Designing a nanobody against an archaeal NERD domain-containing protein

The target was a NERD domain-containing protein from Archaea: MITTLKHDKYLEDLCESIKDDYDGLWKNVTLFSPKTKRKVAEIDVLAVRDNKYYVYEVKCSYRISKARRQLKKIKRLLPNVSELFFFCGEGNLIEKVV

The starting binder was this nanobody, numbered sequentially along its chain: QLQLVESGGGLVQAGGSMRLSCAASGSIDLKDAGWHRQAPGKQRELVAAILFGILIIDDSVKGRFTISRDNTKNTVYLQMNSLKVEDTAVYYCARGLNPRPSSGGYWGQGTQVTVSS

The predicted pose of the binder on its target:
Amino acid sequence: MITTLKHDKYLEDLCESIKDDYDGLWKNVTLFSPKTKRKVAEIDVLAVRDNKYYVYEVKCSYRISKARRQLKKIKRLLPNVSELFFFCGEGNLIEKVV
Amino acid sequence: QLQLVESGGGLVQAGGSMRLSCAASGSIDLKDAGWHRQAPGKQRELVAAILFGILIIDDSVKGRFTISRDNTKNTVYLQMNSLKVEDTAVYYCARGLNPRPSSGGYWGQGTQVTVSS
Repeated sequence: MITTLKHDKYLEDLCESIKDDYDGLWKNVTLFSPKTKRKVAEIDVLAVRDNKYYVYEVKCSYRISKARRQLKKIKRLLPNVSELFFFCGEGNLIEKVV
Repeated sequence: QLQLVESGGGLVQAGGSMRLSCAASGSIDLKDAGWHRQAPGKQRELVAAILFGILIIDDSVKGRFTISRDNTKNTVYLQMNSLKVEDTAVYYCARGLNPRPSSGGYWGQGTQVTVSS
């Protein structure tokens, strides 16, 4: 099965398509608790523009409900994130998540 | 004058340890701060950051590097253990995650870390 390769391809496709909109992009960002030092979440793409932060969750298919739950967790951990986005690779679409 | 000053870099043998410090002058606080590095011919990449109290650590250094902050000294540290030749780079401290020069972001001048085999 090559699902991981597809996810990585879609992640690269997303980054290439949005890179000029941002001052910086980081892929596969792992968040750690300062207290326990344990991993608490992963971010597919973290972007920054004008000291504001933007998070993208990448899925191969249109699994927006799952993406929303993951993005909401990120927002709770990083309340200063300005916008949350879902990218569906197969649909080649970016959708803002509220 | 507002500035960030990195210190602690130098030459170290592979497998060794090194601690980098970043101090802010003036009224700058470093509650959101991070370390980036740039090897020759490569893009500057995030190494580790503290953002809204949460630690961000790049996978390539996870388990080897630790970022911490001393609020009483307005100083951020990067503890680097089990250093590899691939860690050789100029290390930069930044206020925030990746501040723009035009938006008043603050980068330090960088400190060279060289890891010899």

Every structure and every effect on binding described here was computed, and none was measured.

Trial 1. Computationally, the binder carrying leucine 55 to arginine bound far less well than the starting design, our first template. In the binder's CDR2 loop, Leu55 had rested against the target's Phe32, Ser33 and Pro34, sharing a backbone hydrogen bond with Phe32. With arginine, no reliable complex emerged, perhaps because a long, charged side chain suited that largely nonpolar patch poorly.

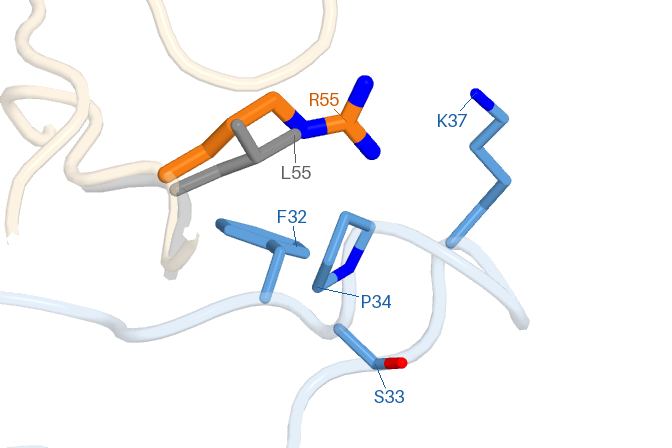
Here is leucine 55 to arginine, with the old side chain in gray, the new one in orange, and the target's Phe32, Ser33, Pro34 and Lys37 in blue. Only one of the repeated predictions is pictured each time, with dashes for its possible hydrogen bonds; the description keeps to bonds found in a majority of the models.

Trial 2. With leucine 51 to tyrosine, also in CDR2, the predicted verdict for binding was severe impairment. The leucine had nestled against the target's Tyr53 and Leu78. The variant could not be placed on the target with confidence, so crowding by the larger ring was only a possible explanation.

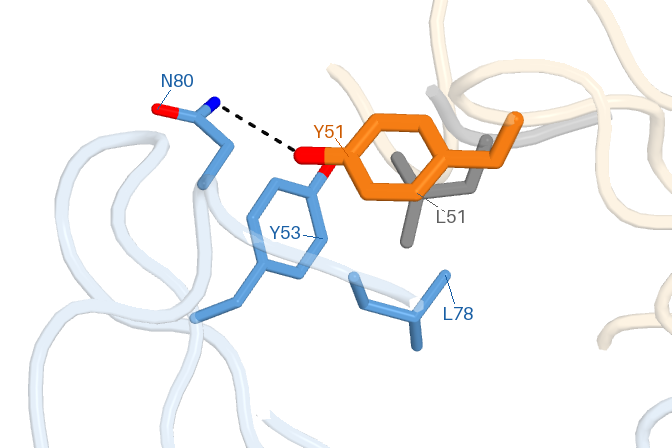
Leucine 51 to tyrosine is shown beside the target's Tyr53, Leu78 and Asn80.

Trial 3. Once leucine 51 to tyrosine, isoleucine 57 to methionine and arginine 100 to lysine were introduced together, the modelled interaction weakened greatly. In the template, Ile57 had touched the target's Phe32, and Arg100, in CDR3, had formed salt bridges with the target's Asp23 and Asp50. Again there was no trustworthy structure. The tyrosine had done similar damage alone, and its two companions did not rescue it.

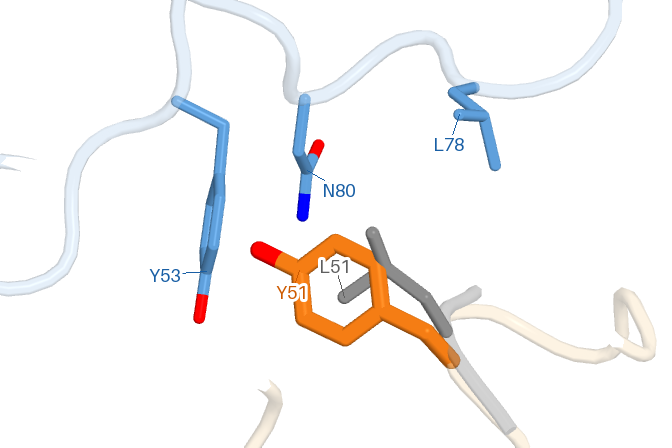
This view shows one of the replacements, leucine 51 to tyrosine, with the target's Tyr53, Leu78 and Asn80.

Trial 4. Predicted affinity for the variant with leucine 51 to methionine, phenylalanine 52 to threonine and asparagine 98 to tryptophan went down. The binder's Phe52 had lain against the target's Pro79 and Asn80, while its Asn98 had hydrogen-bonded to the target's backbone at Asp23 and touched Trp26 and Val48. The new arrangement was uncertain, and no single replacement could be blamed.

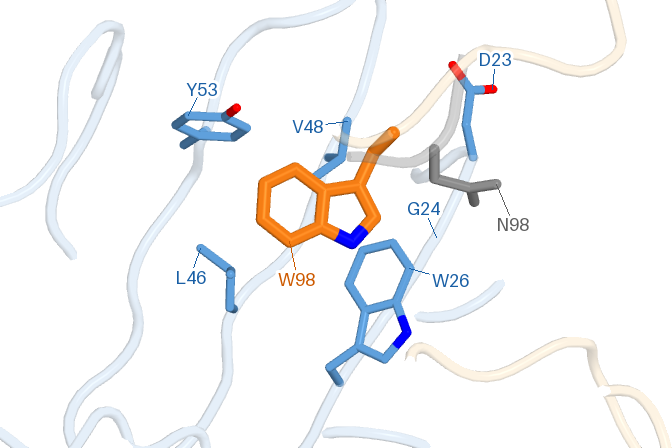
Asparagine 98 to tryptophan appears among target residues including Asp23, Trp26, Val48 and Tyr53.

Trial 5. When the binder carried leucine 55 to serine, its computed affinity fell, and no dependable binding geometry was found. Serine could in principle have kept the backbone bond to the target's Phe32, so the likelier loss was the nonpolar surface that leucine had offered to Phe32 and Pro34.

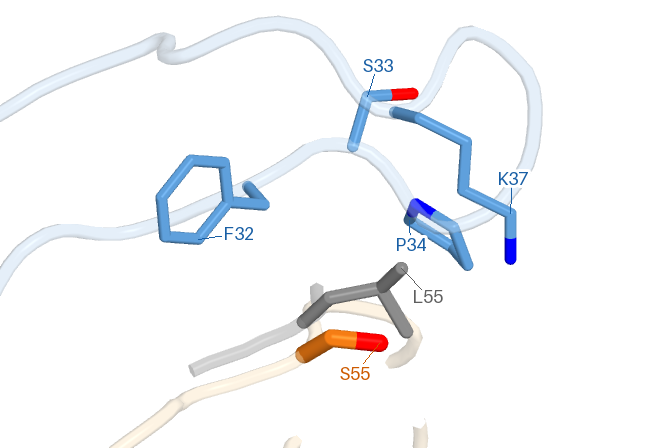
Leucine 55 to serine is seen with the target's Phe32, Ser33, Pro34 and Lys37.

Trial 6. Leucine 55 to phenylalanine was marked, by prediction, as probably a worse binder. It too lacked a convincing placement, so hydrophobicity alone was apparently not enough beside the target's Phe32 and Pro34. Charged, small and aromatic replacements had all fallen short, suggesting that leucine's size and shape mattered. The starting design remained the template.

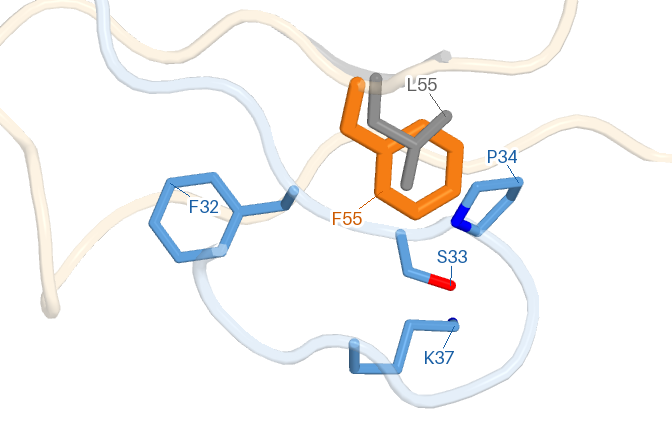
Leucine 55 to phenylalanine is drawn next to the target's Phe32, Ser33, Pro34 and Lys37.

Trial 7. Computationally, the binder carrying isoleucine 54 to leucine bound far better than the template. This CDR2 isoleucine had met the target's Leu31, Leu77 and Leu78, and leucine kept only the first two. The binder's Leu55 and Asn98 also lost touch with the target's Ser33 and Val48, respectively. The contacts did not explain the gain, although moving the side chain's branch point may have eased its fit. This design became the template.

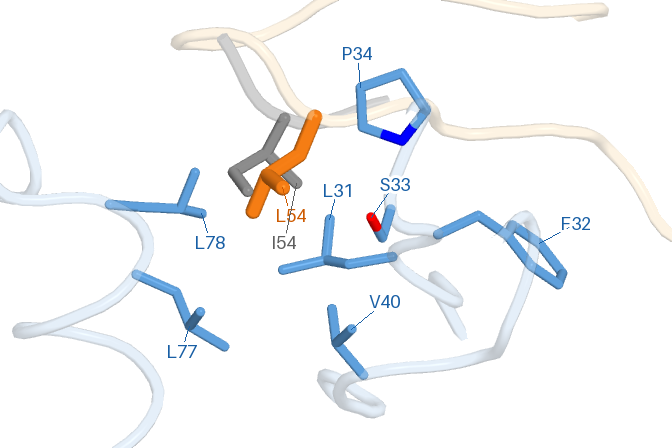
Isoleucine 54 to leucine sits among target residues including Leu31, Val40, Leu77 and Leu78.

Trial 8. With isoleucine 57 to tyrosine, the predicted verdict for binding was essentially no change. In this template, Ile57 only grazed the target's Thr30 and Phe32. Tyrosine leaned more fully on Phe32, but that contact brought no evident advantage, and the replacement was not kept.

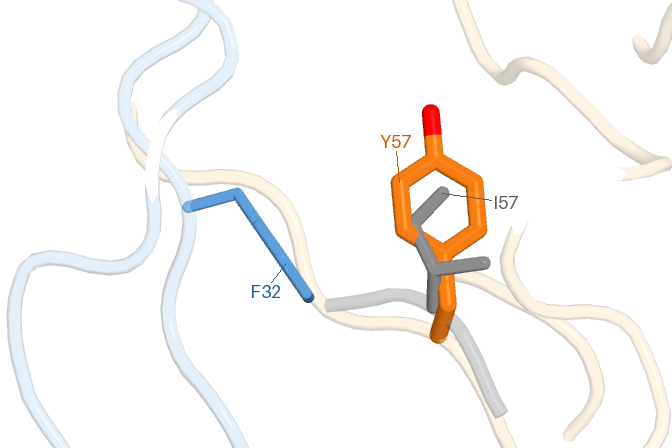
Isoleucine 57 to tyrosine is shown with the target's Phe32.

Trial 9. Once leucine 51 to aspartate was introduced, the modelled interaction weakened sharply. Packing against the target's Tyr53 and Leu78 gave way to a hydrogen bond with Tyr53. The binder's Leu54 shifted from the target's Leu31 to Leu78, and its Ile57 and Lys62 gained contacts with the target's Thr30. These apparently could not repay the cost of putting a charge where a nonpolar side chain had fitted.

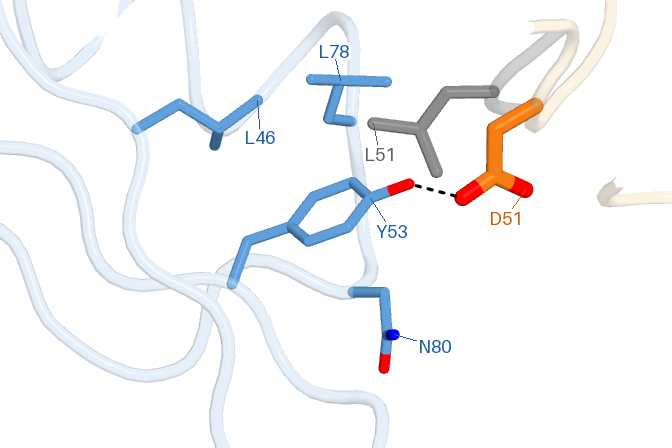
Leucine 51 to aspartate appears with the target's Leu46, Tyr53, Leu78 and Asn80.

Trial 10. Predicted affinity for the CDR3 variant with proline 99 to lysine, arginine 100 to asparagine and glycine 105 to glutamine dropped steeply. Lys99 kept proline's contact with the target's Trp26 and added Gly24. Asn100 lost arginine's salt bridge and hydrogen bond to the target's Asp23, and Gln105 found no lasting partner. Removing a proline and a glycine could also have altered the loop's shape, but these effects could not be separated.

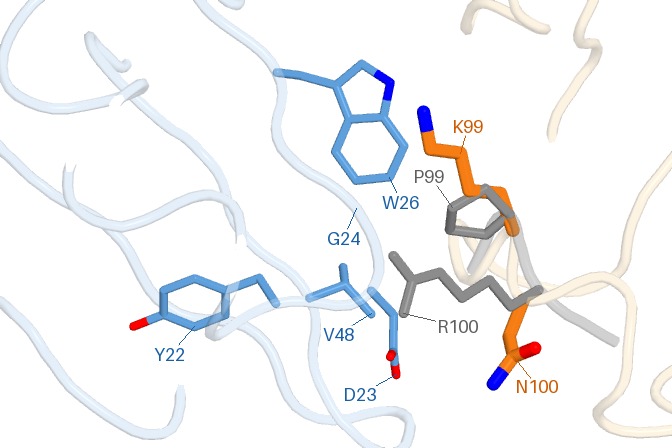
Proline 99 to lysine and arginine 100 to asparagine are shown near the target's Asp23, Gly24 and Trp26.

Trial 11. When the binder carried phenylalanine 52 to aspartate, its computed affinity rose. In the template, the ring had rested only on the target's Pro79. Aspartate touched Leu78, Pro79 and Asn80, and hydrogen-bonded to both the backbone and the side chain of Asn80. The binder's Leu54 also regained the target's Leu78. Here the carboxylate had good polar partners, which plausibly explained the gain, and the design became the template.

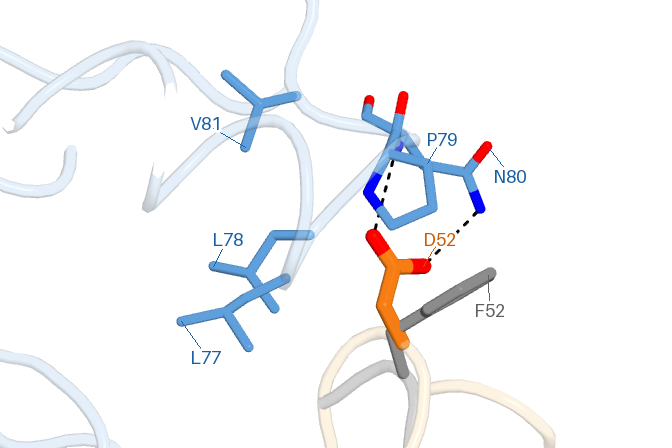
Phenylalanine 52 to aspartate lies beside the target's stretch from Leu77 to Val81.

Trial 12. Isoleucine 56 to phenylalanine came out of the prediction as probably a worse binder. This CDR2 isoleucine had spanned the target's Val29 and Leu31, whereas the ring met only Val29. The binder's Leu51 also lost the target's Leu78, although its Leu54 and Leu97 picked up the target's Val40 and Val48, respectively. The bulkier residue may have disturbed the packing around it.

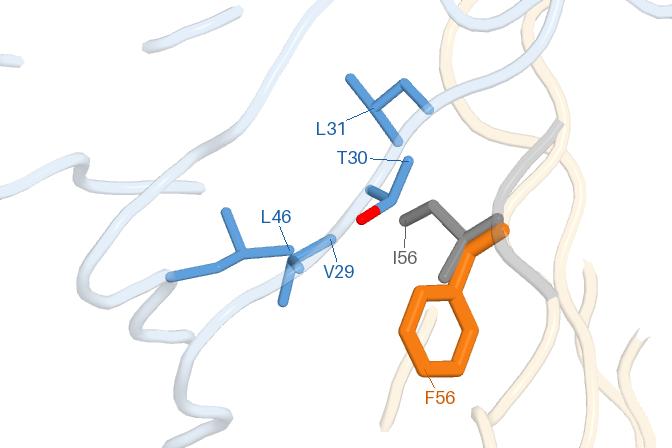
Isoleucine 56 to phenylalanine is drawn with the target's Val29, Thr30, Leu31 and Leu46.

Trial 13. Computationally, the binder carrying serine 102 to arginine bound comparably to the template. This CDR3 serine had made no consistent contact, while arginine hydrogen-bonded to the target's Tyr22 backbone and formed a salt bridge with Asp23. But the binder's Arg100 lost its own bridge to that aspartate, so one arginine seemingly just took over from another. The template stayed as it was.

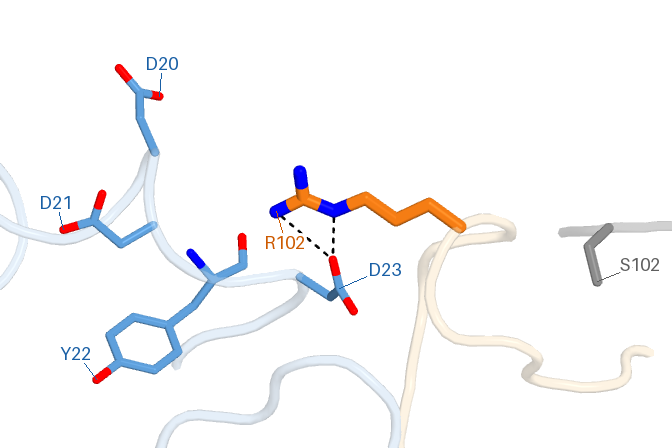
Serine 102 to arginine is shown by the target's Asp20, Asp21, Tyr22 and Asp23, with the old binder superimposed on the new pose.

Trial 14. With glycine 53 to phenylalanine, the predicted verdict for binding was heavy impairment. Both residues merely brushed the target's Pro34. Next door, however, the binder's Asp52 lost its packing with the target's Leu78 and Pro79 and its bond to the Asn80 backbone. Glycine probably allowed a CDR2 shape that held the aspartate in place.

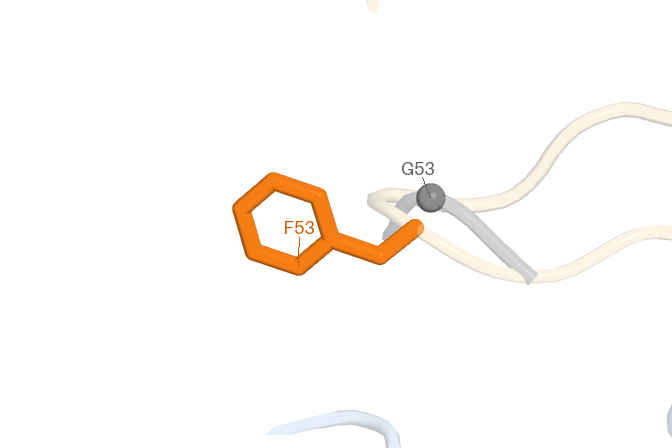
Glycine 53 to phenylalanine appears with no target residue near enough to be drawn.

Trial 15. Once aspartate 32 to phenylalanine was introduced in the binder's CDR1, the modelled interaction weakened. The aspartate had hardly reached the target's Tyr53. The ring packed against it, and the binder's Asp52 gained a hydrogen bond to it. Meanwhile, the binder's Leu97 traded that tyrosine for the target's Val48, and Arg100 lost its bridge to the target's Asp23. The new contact may have come at CDR3's expense.

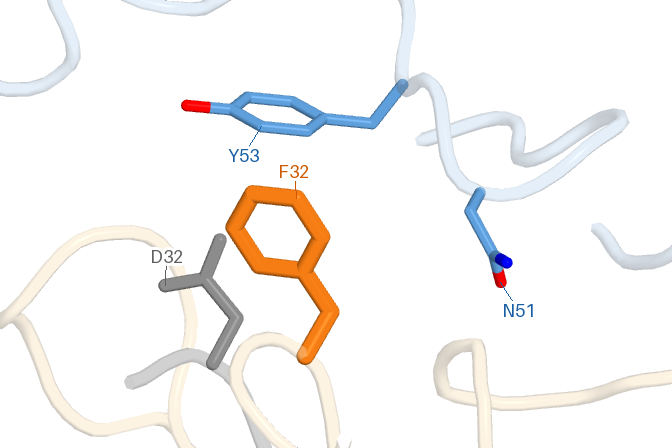
Aspartate 32 to phenylalanine is seen with the target's Asn51 and Tyr53.

Trial 16. Predicted affinity for the arginine 100 to tyrosine variant stayed about the same. Arginine had packed against the target's Asp23 and formed a salt bridge with it, while tyrosine scarcely touched it. The bridge therefore seemed dispensable, as those exposed to water often are. The replacement was not carried forward.

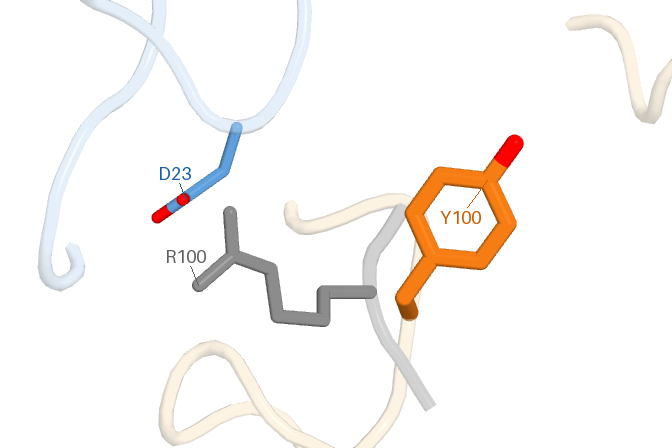
Arginine 100 to tyrosine is shown beside the target's Asp23.

Trial 17. When the binder carried asparagine 98 to isoleucine, arginine 100 to serine and serine 103 to alanine, its computed affinity rose. The template's Asn98 had only skimmed the target, whereas Ile98 settled against the target's Asp23, Trp26 and Val48. Ser100 gave up the salt bridge and touched the target's Asn51, while position 103 still had no regular contact. Better nonpolar packing was a plausible reason, but none of the three replacements was tested alone. All were kept.

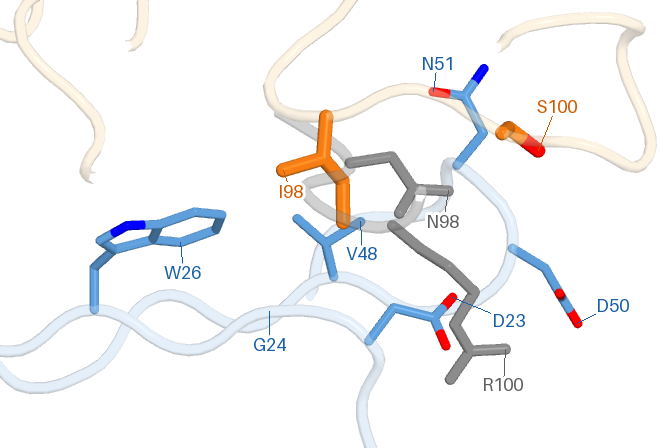
Asparagine 98 to isoleucine and arginine 100 to serine appear with target residues including Asp23, Trp26, Val48 and Asn51.

That design was the best overall, carrying Asp52, Leu54, Ile98, Ser100 and Ala103. Its interface was modelled with confidence, and it was predicted to bind far better than the start. Its sequence was: QLQLVESGGGLVQAGGSMRLSCAASGSIDLKDAGWHRQAPGKQRELVAAILDGLLIIDDSVKGRFTISRDNTKNTVYLQMNSLKVEDTAVYYCARGLIPSPSAGGYWGQGTQVTVSS

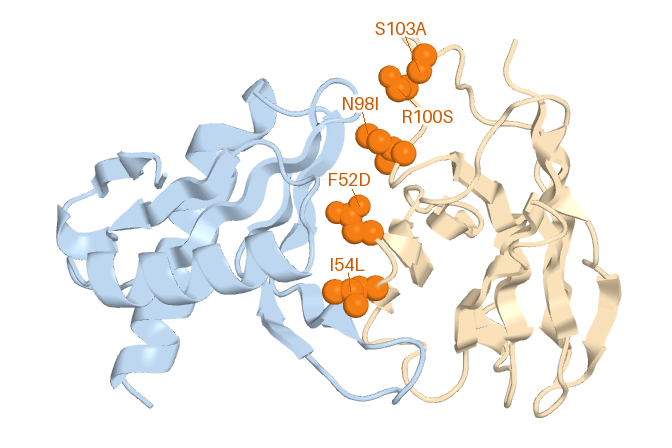
The whole final complex is shown with the target in pale blue, the binder in pale orange, and the side chains that differ from the start as orange spheres.

So what did this target want from a binder? In CDR2, the predictions favored medium-sized aliphatic side chains: Leu51 against the target's Tyr53 and Leu78, Leu54 against its Leu31, Leu77 and Leu78, and Ile56 across its Val29 and Leu31. The binder's Leu55 lay on the target's Pro34 while bonding through its backbone to Phe32. Among these nonpolar residues, the predictions preferred an aspartate at 52 to hydrogen-bond with the target's Asn80, with glycine retained at 53.

A second nonpolar patch, formed by the target's Trp26, Leu46, Val48 and Tyr53, was covered in the favored design by Leu97 and Ile98 of CDR3, helped by the framework's Leu46. Binder positions 57, 100 and 102 looked more tolerant, and salt bridges to the target's Asp23 seemed to add little. The predictions argued against aromatic rings at binder positions 32, 51, 53, 55 and 56, against aspartate at 51, and against arginine or serine at 55. On the whole, they appeared to reward a side chain's fit more than its bulk.